The target was an EAL domain from a bacterium of the Terrabacteria group, annotated as a class I c-di-GMP-specific phosphodiesterase or an inactive variant of one: MSEFLNTAENISVYGFAASDLNKALQNNEFALHYQPQVSAKTGAMVGFEALIRWNHPMFGLIAPGDFIPLAEESGFILQMGDWVVKTACEQIKQWHLRFGKGLKVAVNLSIKQFSDQLLVENIKNALENTGLDPHYLELELTESVTGNMELIMNTVKKLKALGVGISIDDFGRGYSSLYFLKELEIDKLKLDRSFIIDIHKKKDQTIVQSMLLMAKGLKLEVVAEGIETKEQMEIFAKECDYLQGFYICKPLPKREIEKLLRKRVRAS

The starting binder was a nanobody, numbered here sequentially along its chain: QVQLQESGGGLVQAGGSLRLSCAASGSILTINGITWYRQAPGKQREWVATMLGNGYTDYASSVEGRFTLSRDNAKNTVYLQMNSLKPEDTAVYYCNLEKSGRNYWGQGTQVTVSS

Here is the predicted structure of the unmutated complex.
């Protein structure tokens, strides 16, 4: 699951309340896992998507779909989101110091965070406090974001002014895809997983080709996410700039990523 | 341009403690980070610990819980407190400082832990 906004029906499995999330944060039960993104042309690692996980003392590892909807409904997503950005910036800067610069980190933003008047300032502080060059931080918005478009546009403009990257996740799934491209200053599109799964269908091939042509004309980079098979990788490596998915590497804890980074430095 | 001088190494018995210092010739208030590495004879250089400019620290699993980073901004010095030392900790210890996109290295200090 690369998108934390679309599994609300799972909340009832555990019966969590907002107070459980606050306790989890205070008890250091949240962690980030990192999923590598690779260049389609070279296969080289270019960065990571940071994905929150909850290490629950009773239930073990809980995926975002089982708690993010509660965080959004309760407003806790503001505190959680600030923690995610801070943690991701600290972690990627640590890796830059140990393994060299060049790797980016992408962090998901919830629509609820756009209503926080402190969002831009908190991201600015995370960058300044770590000394991370802003172009190594990318913020991912889902296409299904709804709300005040004027607020979204103004906030994205301020974020771009910091020097961070902006990408649209799950592109092609929502109702406002072209409107987003028209109105927002973005750098990258992430193709919705359904097009990756259905790439054998003629209709999906045609739609994907049209989206890629549009992205090229707008000078946007394209990520194919959810790559699960060698065939999918081979098809999308020809068409996209970057690839992500379990066939390449599943999301891993920081110490497992560090094993990959040691190998990368040794091979180069 | 920054010059670094490590000190505090020496011979110590297993279970003992040492405090290494990395003294910088200029202010450490504006650094991006300081990293300690070590290299034992015949082995590759190994990451030990890093402190970011904002004070965030991380440690290699082999030393976590035994080694602690600290800093004294007035003396432009970062410290590595090494407790519960083991013979496996024997190495030359180097500090690296990143400031303004440049890396600076000290000459190293020898730590020898006898059994």
């Amino acid at each position: 699951m690369s998108e934390f906004l679309n599994t609300a029906e799972n909340i009832s499995v555990y019966g969590f309340a907002a107070s459980d999330l606050n306790k989890a944060l205070q008890n250091n039960e949240f962690a980030l896992h990192y999923q590598p993104q690779v260049s389609a042309k070279t296969g080289a690692m270019v960065g990571f998507e940071a994905l929150i996980r909850w290490n629950h003392p009773m239930f073990g590892l809980i995926a975002p779909g089982d708690f993010i909807p509660l965080a959004e409904e309760s407003g806790f997503i503001l505190q959680m989101g600030d923690w995610v950005v801070k943690t991701a910036c600290e972690q990627i800067k640590q890796w830059h110091l140990r393994f060299g610069k060049g790797l980016k980190v992408a962090v998901n933003l919830s629509i609820k965070q756009f209503s926080d008047q402190l969002l831009v300032e908190n991201i600015k502080n995370a960058l300044e406090n770590t000394g991370l060059d802003p172009h190594y931080l990318e913020l991912e918005l889902t296409e299904s974001v709804t709300g005040n478009m004027e607020l979204i546009m103004n906030t994205v403009k301020k974020l771009k002014a910091l020097g961070v990257g902006i990408s649209i996740d799950d592109f092609g799934r929502g109702y406002s895809s072209l409107y987003f491209l028209k109105e927002l200053e973005i750098d990258k599109l992430k193709l919705d997983r359904s097009f990756i799964i259905d790439i054998h269908k003629k209709k999906d091939q045609t739609i994907v080709q049209s989206m890629l042509l549009m992205a090229k004309g707008l000078k946007l980079e394209v990520v194919a996410e959810g790559i699960e098979t060698k065939e999918q990788m081979e098809i999308f490596a020809k068409e996209c700039d970057y690839l992500q998915g379990f066939y390449i590497c599943k999301p891993l804890p920081k110490r497992e990523i560090e094993k990959l980074l040691r190998k990368r430095v040794r091979a180069s | 341009q920054v010059q670094l001088q490590e000190s505090g190494g020496g011979l110590v018995q297993a279970g003992g403690s040492l405090r290494l210092s990395c003294a910088a010739s200029g202010s450490i208030l504006t650094i991006n980070g300081i990293t300690w590495y070590r290299q034992a004879p015949g082995k590759q250089r190994e990451w030990v610990a890093t402190m970011l400019g904002n004070g965030y620290t991380d440690y290699a699993s082999s030393v976590e819980g035994r080694f602690t980073l600290s800093r004294d901004n007035a003396k432009n010095t970062v410290y590595l407190q090494m407790n519960s030392l083991k013979p496996e900790d024997t190495a030359v210890y180097y500090c690296n400082l990143e400031k303004s996109g440049r890396n600076y290295w000290g000459q190293g200090t020898q730590v020898t832990v006898s059994s």

The site was largely helical and rich in charged side chains. One stretch of the target presented E90, K93, Q94, L97 and R98, with K101 in the loop beyond. Another contributed N129, and a further helix supplied K254, R255, E258 and R266. The nanobody met this surface mainly through CDR2, with help from CDR1, CDR3 and the framework. All structures and binding outcomes described here came from computation, not from measurement. Each design was made from the best one so far, called the working design, and compared with it.

The first design swapped D to Q at position 58 in CDR2 and G to A at position 101 in CDR3. D58 had formed salt bridges with the target's K254 and R255 while lying near the like charge of E258, and G101 had only grazed the target's K101. Predicted binding was greatly reduced, and the starting nanobody remained the working design. The variant could not be placed reliably on the target. Glutamine can form hydrogen bonds but has no charge, so losing the salt bridges was a plausible cause, although the alanine may have contributed.

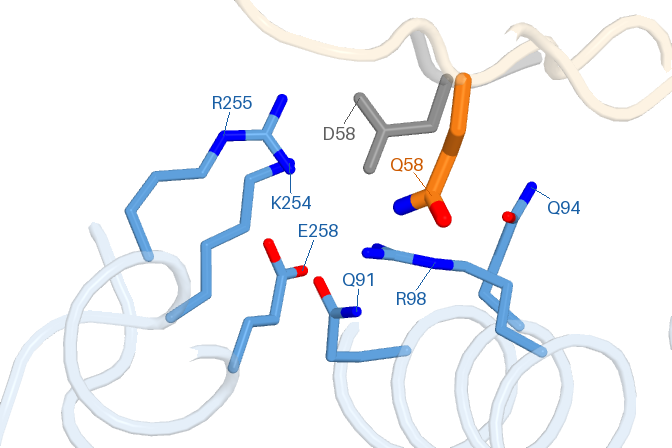
The D to Q swap at position 58 near the target's K254, R255 and E258, with the old side chain in gray, the new one in orange and target residues in blue. Dashes in these pictures mark polar contacts in a single prediction; the text follows the consensus of the predictions, so the two can differ.

The next design combined N to P at position 32 in CDR1 with N to F at position 54 in CDR2. N32 had rested against the target's K93, while N54 had lain against the target's N129 and hydrogen-bonded to its backbone. The pair was computed to be strongly unfavorable, and no dependable binding geometry emerged. A phenyl ring cannot make the hydrogen bond of an amide, and proline restricts a loop's shape, so either swap could have done the damage.

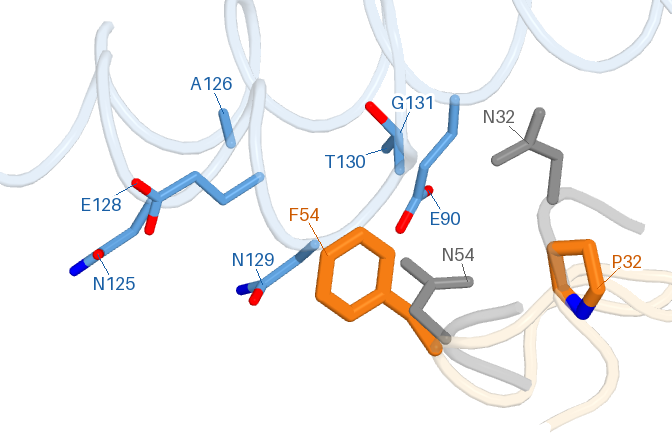
N to P at position 32 and N to F at position 54, with the target's E90, N129, T130 and G131.

Another design carried L to F at position 52 in CDR2 and G to Y at position 101. L52 had nestled among the target's E90, K93, Q94 and L97, whereas G101 had made only its glancing contact. Predicted binding was sharply reduced, with the nanobody's position left uncertain. The carbon portions of long polar side chains can cradle a leucine, and a rigid ring may have fitted that space poorly. Tyrosine also added bulk where there had been no side chain.

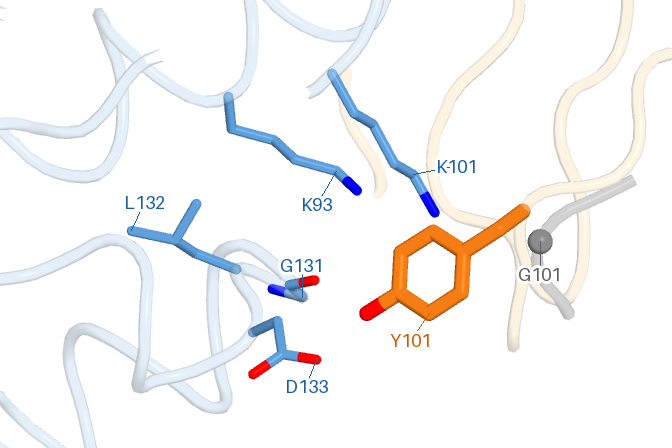
G to Y at position 101, beside the target's K93, K101, G131 and D133.

L to G at position 52 was then paired with Y to K at position 56, also in CDR2. Like L52, Y56 had leaned on the target's E90 and Q94. This combination was computed to be unfavorable, though less severely than the preceding designs, and it gave no trustworthy model of the complex. Removing the leucine side chain and the aromatic ring together probably stripped away much of the packing against this helix.

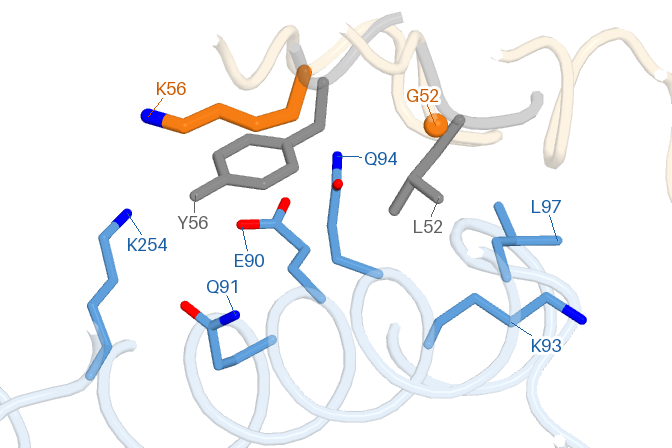
L to G at position 52 and Y to K at position 56, facing the target's E90, K93, Q94 and L97.

The following design swapped G to R at position 33 in CDR1 and E to G at position 98 in CDR3. G33 had just brushed the target's L97. E98 had lain against that leucine and formed salt bridges with the target's K93 and K101. Predicted binding was reduced by a wide margin, and the binding mode was unresolved. Both swaps made the binder more positive opposite a lysine-bearing patch, which suggested an electrostatic penalty, though arginine's size may also have mattered.

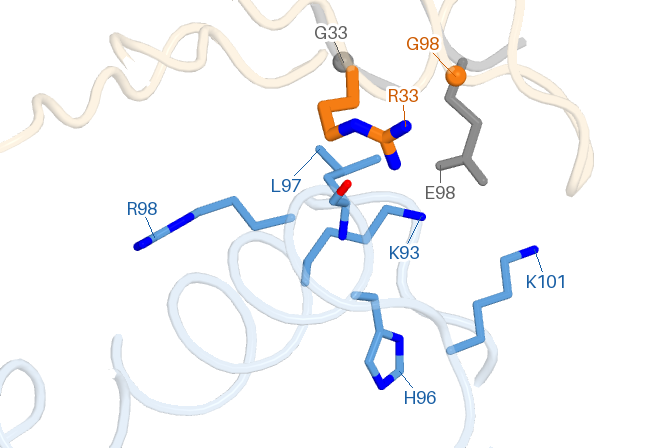
G to R at position 33 and E to G at position 98, with the target's K93, L97, R98 and K101.

L to W at position 52 came next, together with N to R at position 54. The leucine had sat against the target's helix from E90 to L97, and the asparagine had bonded to the backbone of the target's N129. The result was computed to be highly unfavorable, with no arrangement clear enough to read contacts from. Both replacements were larger and may have crowded CDR2. Leucine had now given way to smaller and larger residues without benefit, consistent with a need for matched shape, but never without a second swap.

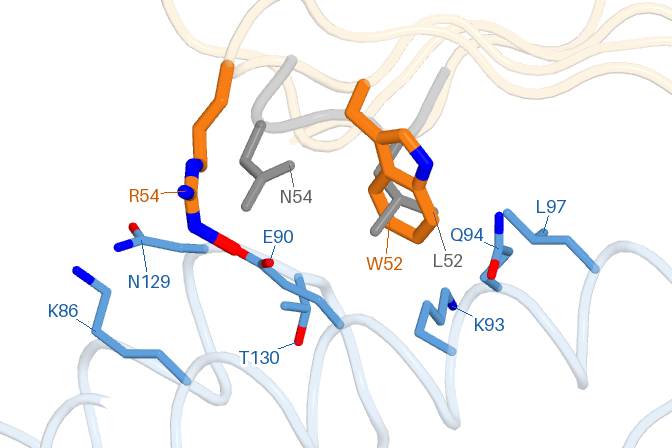
L to W at position 52 and N to R at position 54, among the target's E90, K93, Q94, L97 and N129.

The next pair was T to K at position 50 in CDR2 and G to L at position 101. T50 had fitted against the target's Q94 and L97, and G101 had been at the fringe, near the target's K101. Predicted binding was again heavily reduced, and the complex was poorly defined. Lysine may have been too long for the threonine's place and too close to the target's positive R98. Alternatively, CDR3 may have needed its glycine, since every design that replaced it had fared badly.

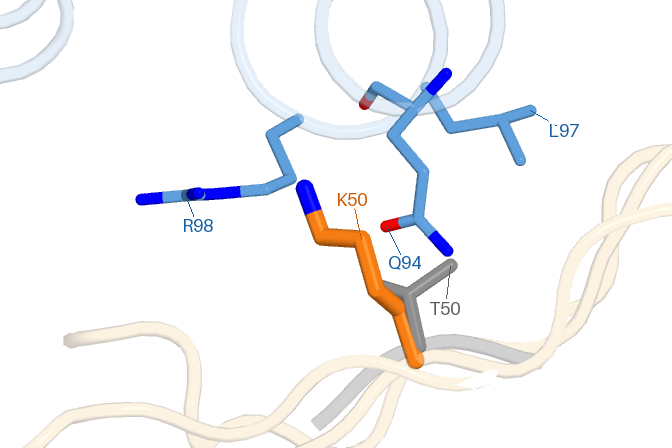
T to K at position 50, opposite the target's Q94, L97 and R98.

A design confined to CDR1 swapped T to S at position 30 and N to G at position 32. T30 had made no lasting contact with the target, and N32 had touched the target's K93. These modest changes were computed to be very unfavorable, and the nanobody found no convincing placement. The contacts alone did not explain so large an effect, though glycine might have loosened the loop.

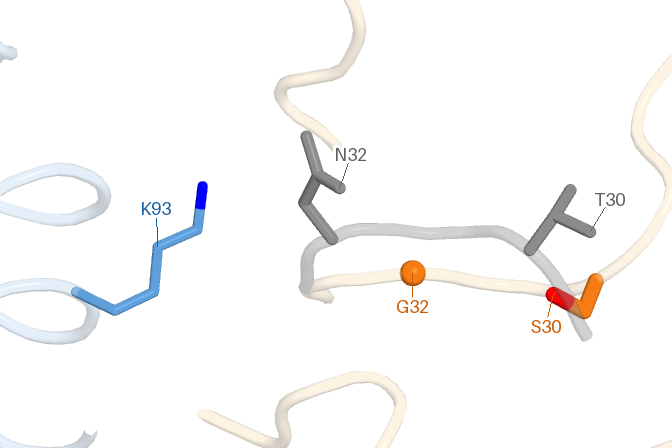
T to S at position 30 and N to G at position 32, with the target's K93.

Within CDR2, N to S at position 54 was combined with Y to F at position 56. N54 had bonded to the backbone of the target's N129, and Y56 had covered the target's E90 and Q94. Predicted binding was improved, and this became the working design. S54 stayed against N129, now with a backbone-to-backbone hydrogen bond, and gained a hydrogen bond to the target's E90. F56 kept the packing on E90 and Q94, suggesting that the tyrosine hydroxyl was dispensable. The short serine may have let the loop settle closer while offering a donor to the glutamate, but the gain belonged to the pair.

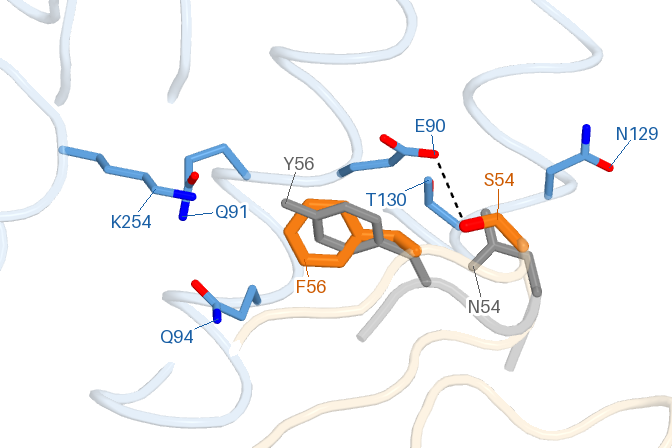
N to S at position 54 and Y to F at position 56, with the target's E90, Q94 and N129.

On this new background, the next design swapped N to K at position 32 and F to R at position 56. N32 had started out against the target's K93, and F56 had lain over the target's E90 and Q94. The swaps were computed to be markedly unfavorable, leaving no reliable set of contacts. Lysine may have been repelled by K93. Arginine might in principle have paired with E90, but, like the earlier lysine at position 56, it gave up the aromatic ring and brought positive charge toward the target's K254.

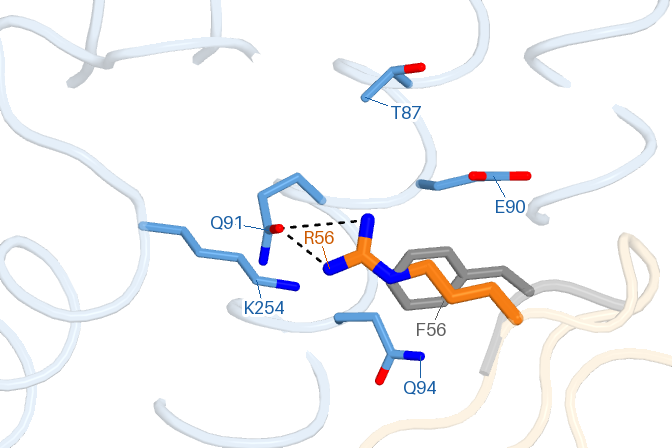
F to R at position 56, near the target's E90, Q91, Q94 and K254.

N to E at position 32 was then tried with S to V at position 54. The asparagine was the one originally beside the target's K93, and the serine had been hydrogen-bonded to the target's E90 and N129. Predicted binding was substantially reduced, and the nanobody's orientation was uncertain. Valine has no hydroxyl for E90, and its branching may have hindered the backbone's approach to N129. Neither charge at position 32 had appeared in an improved design, so simple pairing with K93 seemed an inadequate guide.

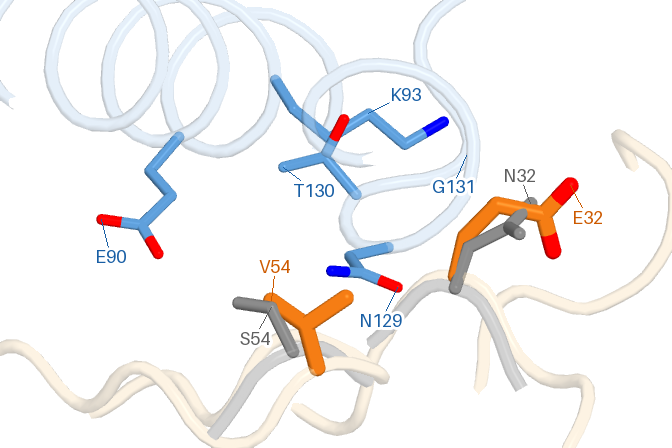
N to E at position 32 and S to V at position 54, with the target's E90, K93, N129 and G131.

Another design joined F to R at position 56 with D to I at position 58. F56 had packed against the target's E90 and Q94. In the working design, D58 had a hydrogen bond to the target's Q94 as well as its salt bridges to K254 and R255. This design was computed to be strongly unfavorable and yielded no credible pose. Exchanging an acid for a hydrocarbon and adding an arginine nearby probably made the binder a poor match for that basic patch.

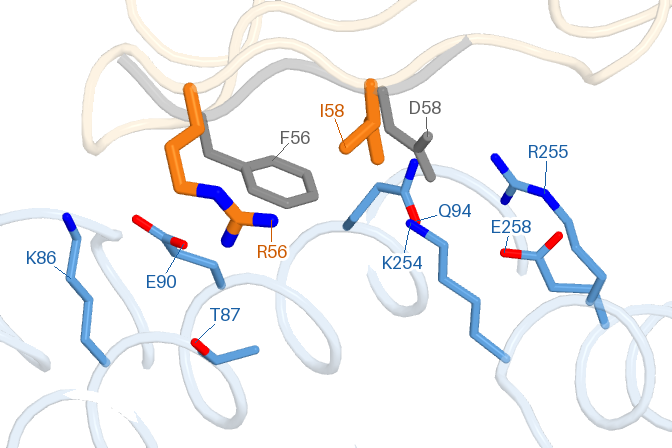
F to R at position 56 and D to I at position 58, with the target's E90, Q94, K254 and R255.

G to D at position 33 was next combined with D to W at position 58. G33 had only skimmed the target's L97, while D58 had engaged the target's Q94, K254 and R255. Predicted binding was greatly reduced, and the interface could not be modelled with confidence. Tryptophan, like glutamine and isoleucine before it, could not supply the salt bridges. Position 33 had now carried both charges in poorer designs, perhaps because there was little room beside L97.

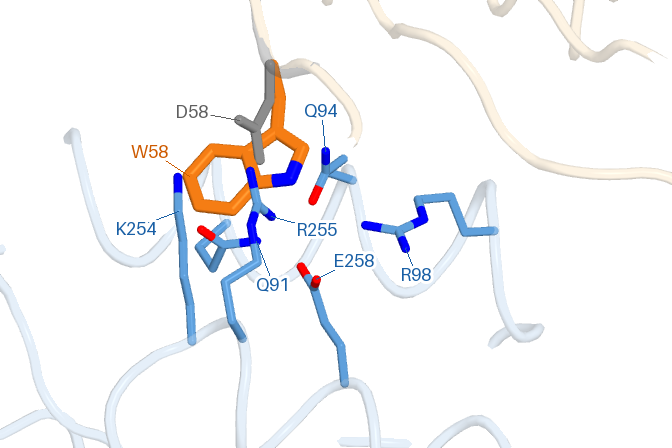
D to W at position 58, facing the target's Q94, R98, K254 and R255.

A further CDR2 design swapped G to S at position 53 and Y to Q at position 59. G53 had been in faint contact with the target's N129, and Y59 had hydrogen-bonded through its backbone to the target's R255. Predicted binding was greatly improved, and both swaps entered the working design. S53 formed a hydrogen bond to the backbone of N129, and the neighboring S54 now also packed against the target's E90. Q59 retained the backbone bond to R255, which required no particular side chain. A more firmly anchored loop was a reasonable explanation, although a contribution from the glutamine could not be excluded.

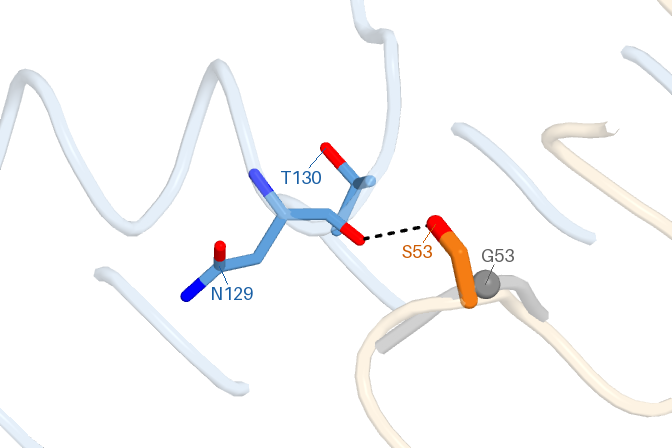
G to S at position 53, beside the target's N129 and T130.

This was the best design overall. It carried S53, S54, F56 and Q59, and its predicted binding was greatly improved over the start, with moderate confidence in the modelled interface: QVQLQESGGGLVQAGGSLRLSCAASGSILTINGITWYRQAPGKQREWVATMLSSGFTDQASSVEGRFTLSRDNAKNTVYLQMNSLKPEDTAVYYCNLEKSGRNYWGQGTQVTVSS

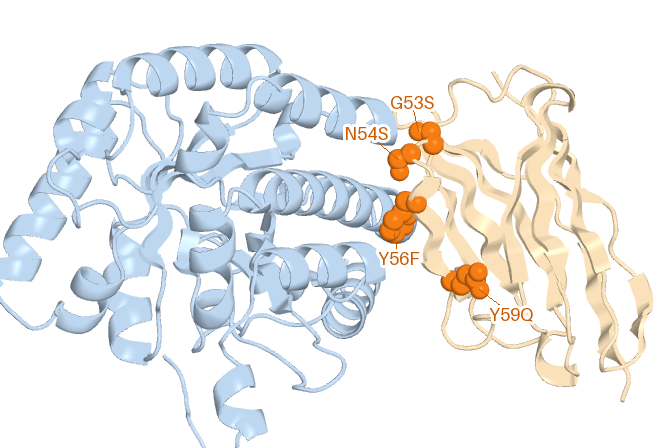
The whole final complex, with the target in pale blue, the binder in pale orange and the side chains that differ from the start as orange spheres.

Because every design changed two residues, the preferences at single positions remained inferences. The predictions favored a CDR2 with small hydroxyl side chains at positions 53 and 54, bonding to the target's E90 and N129 backbone. They favored compact packing from T50 and L52 and an aromatic ring at position 56 along the target's E90, K93 and Q94. They also favored keeping acids opposite the target's basic residues, with D58 facing K254 and R255 and E98 facing K93. Around this core, the binder's N32 ended up against the target's G131, W47 lay on R98, Q44 bonded to R266, and the backbone at position 59 held R255. The changes to avoid, as far as the predictions showed, were removing either acid, adding positive charge at the interface, resizing L52, putting bulky or branched residues at position 54, and replacing N32, G33 or G101.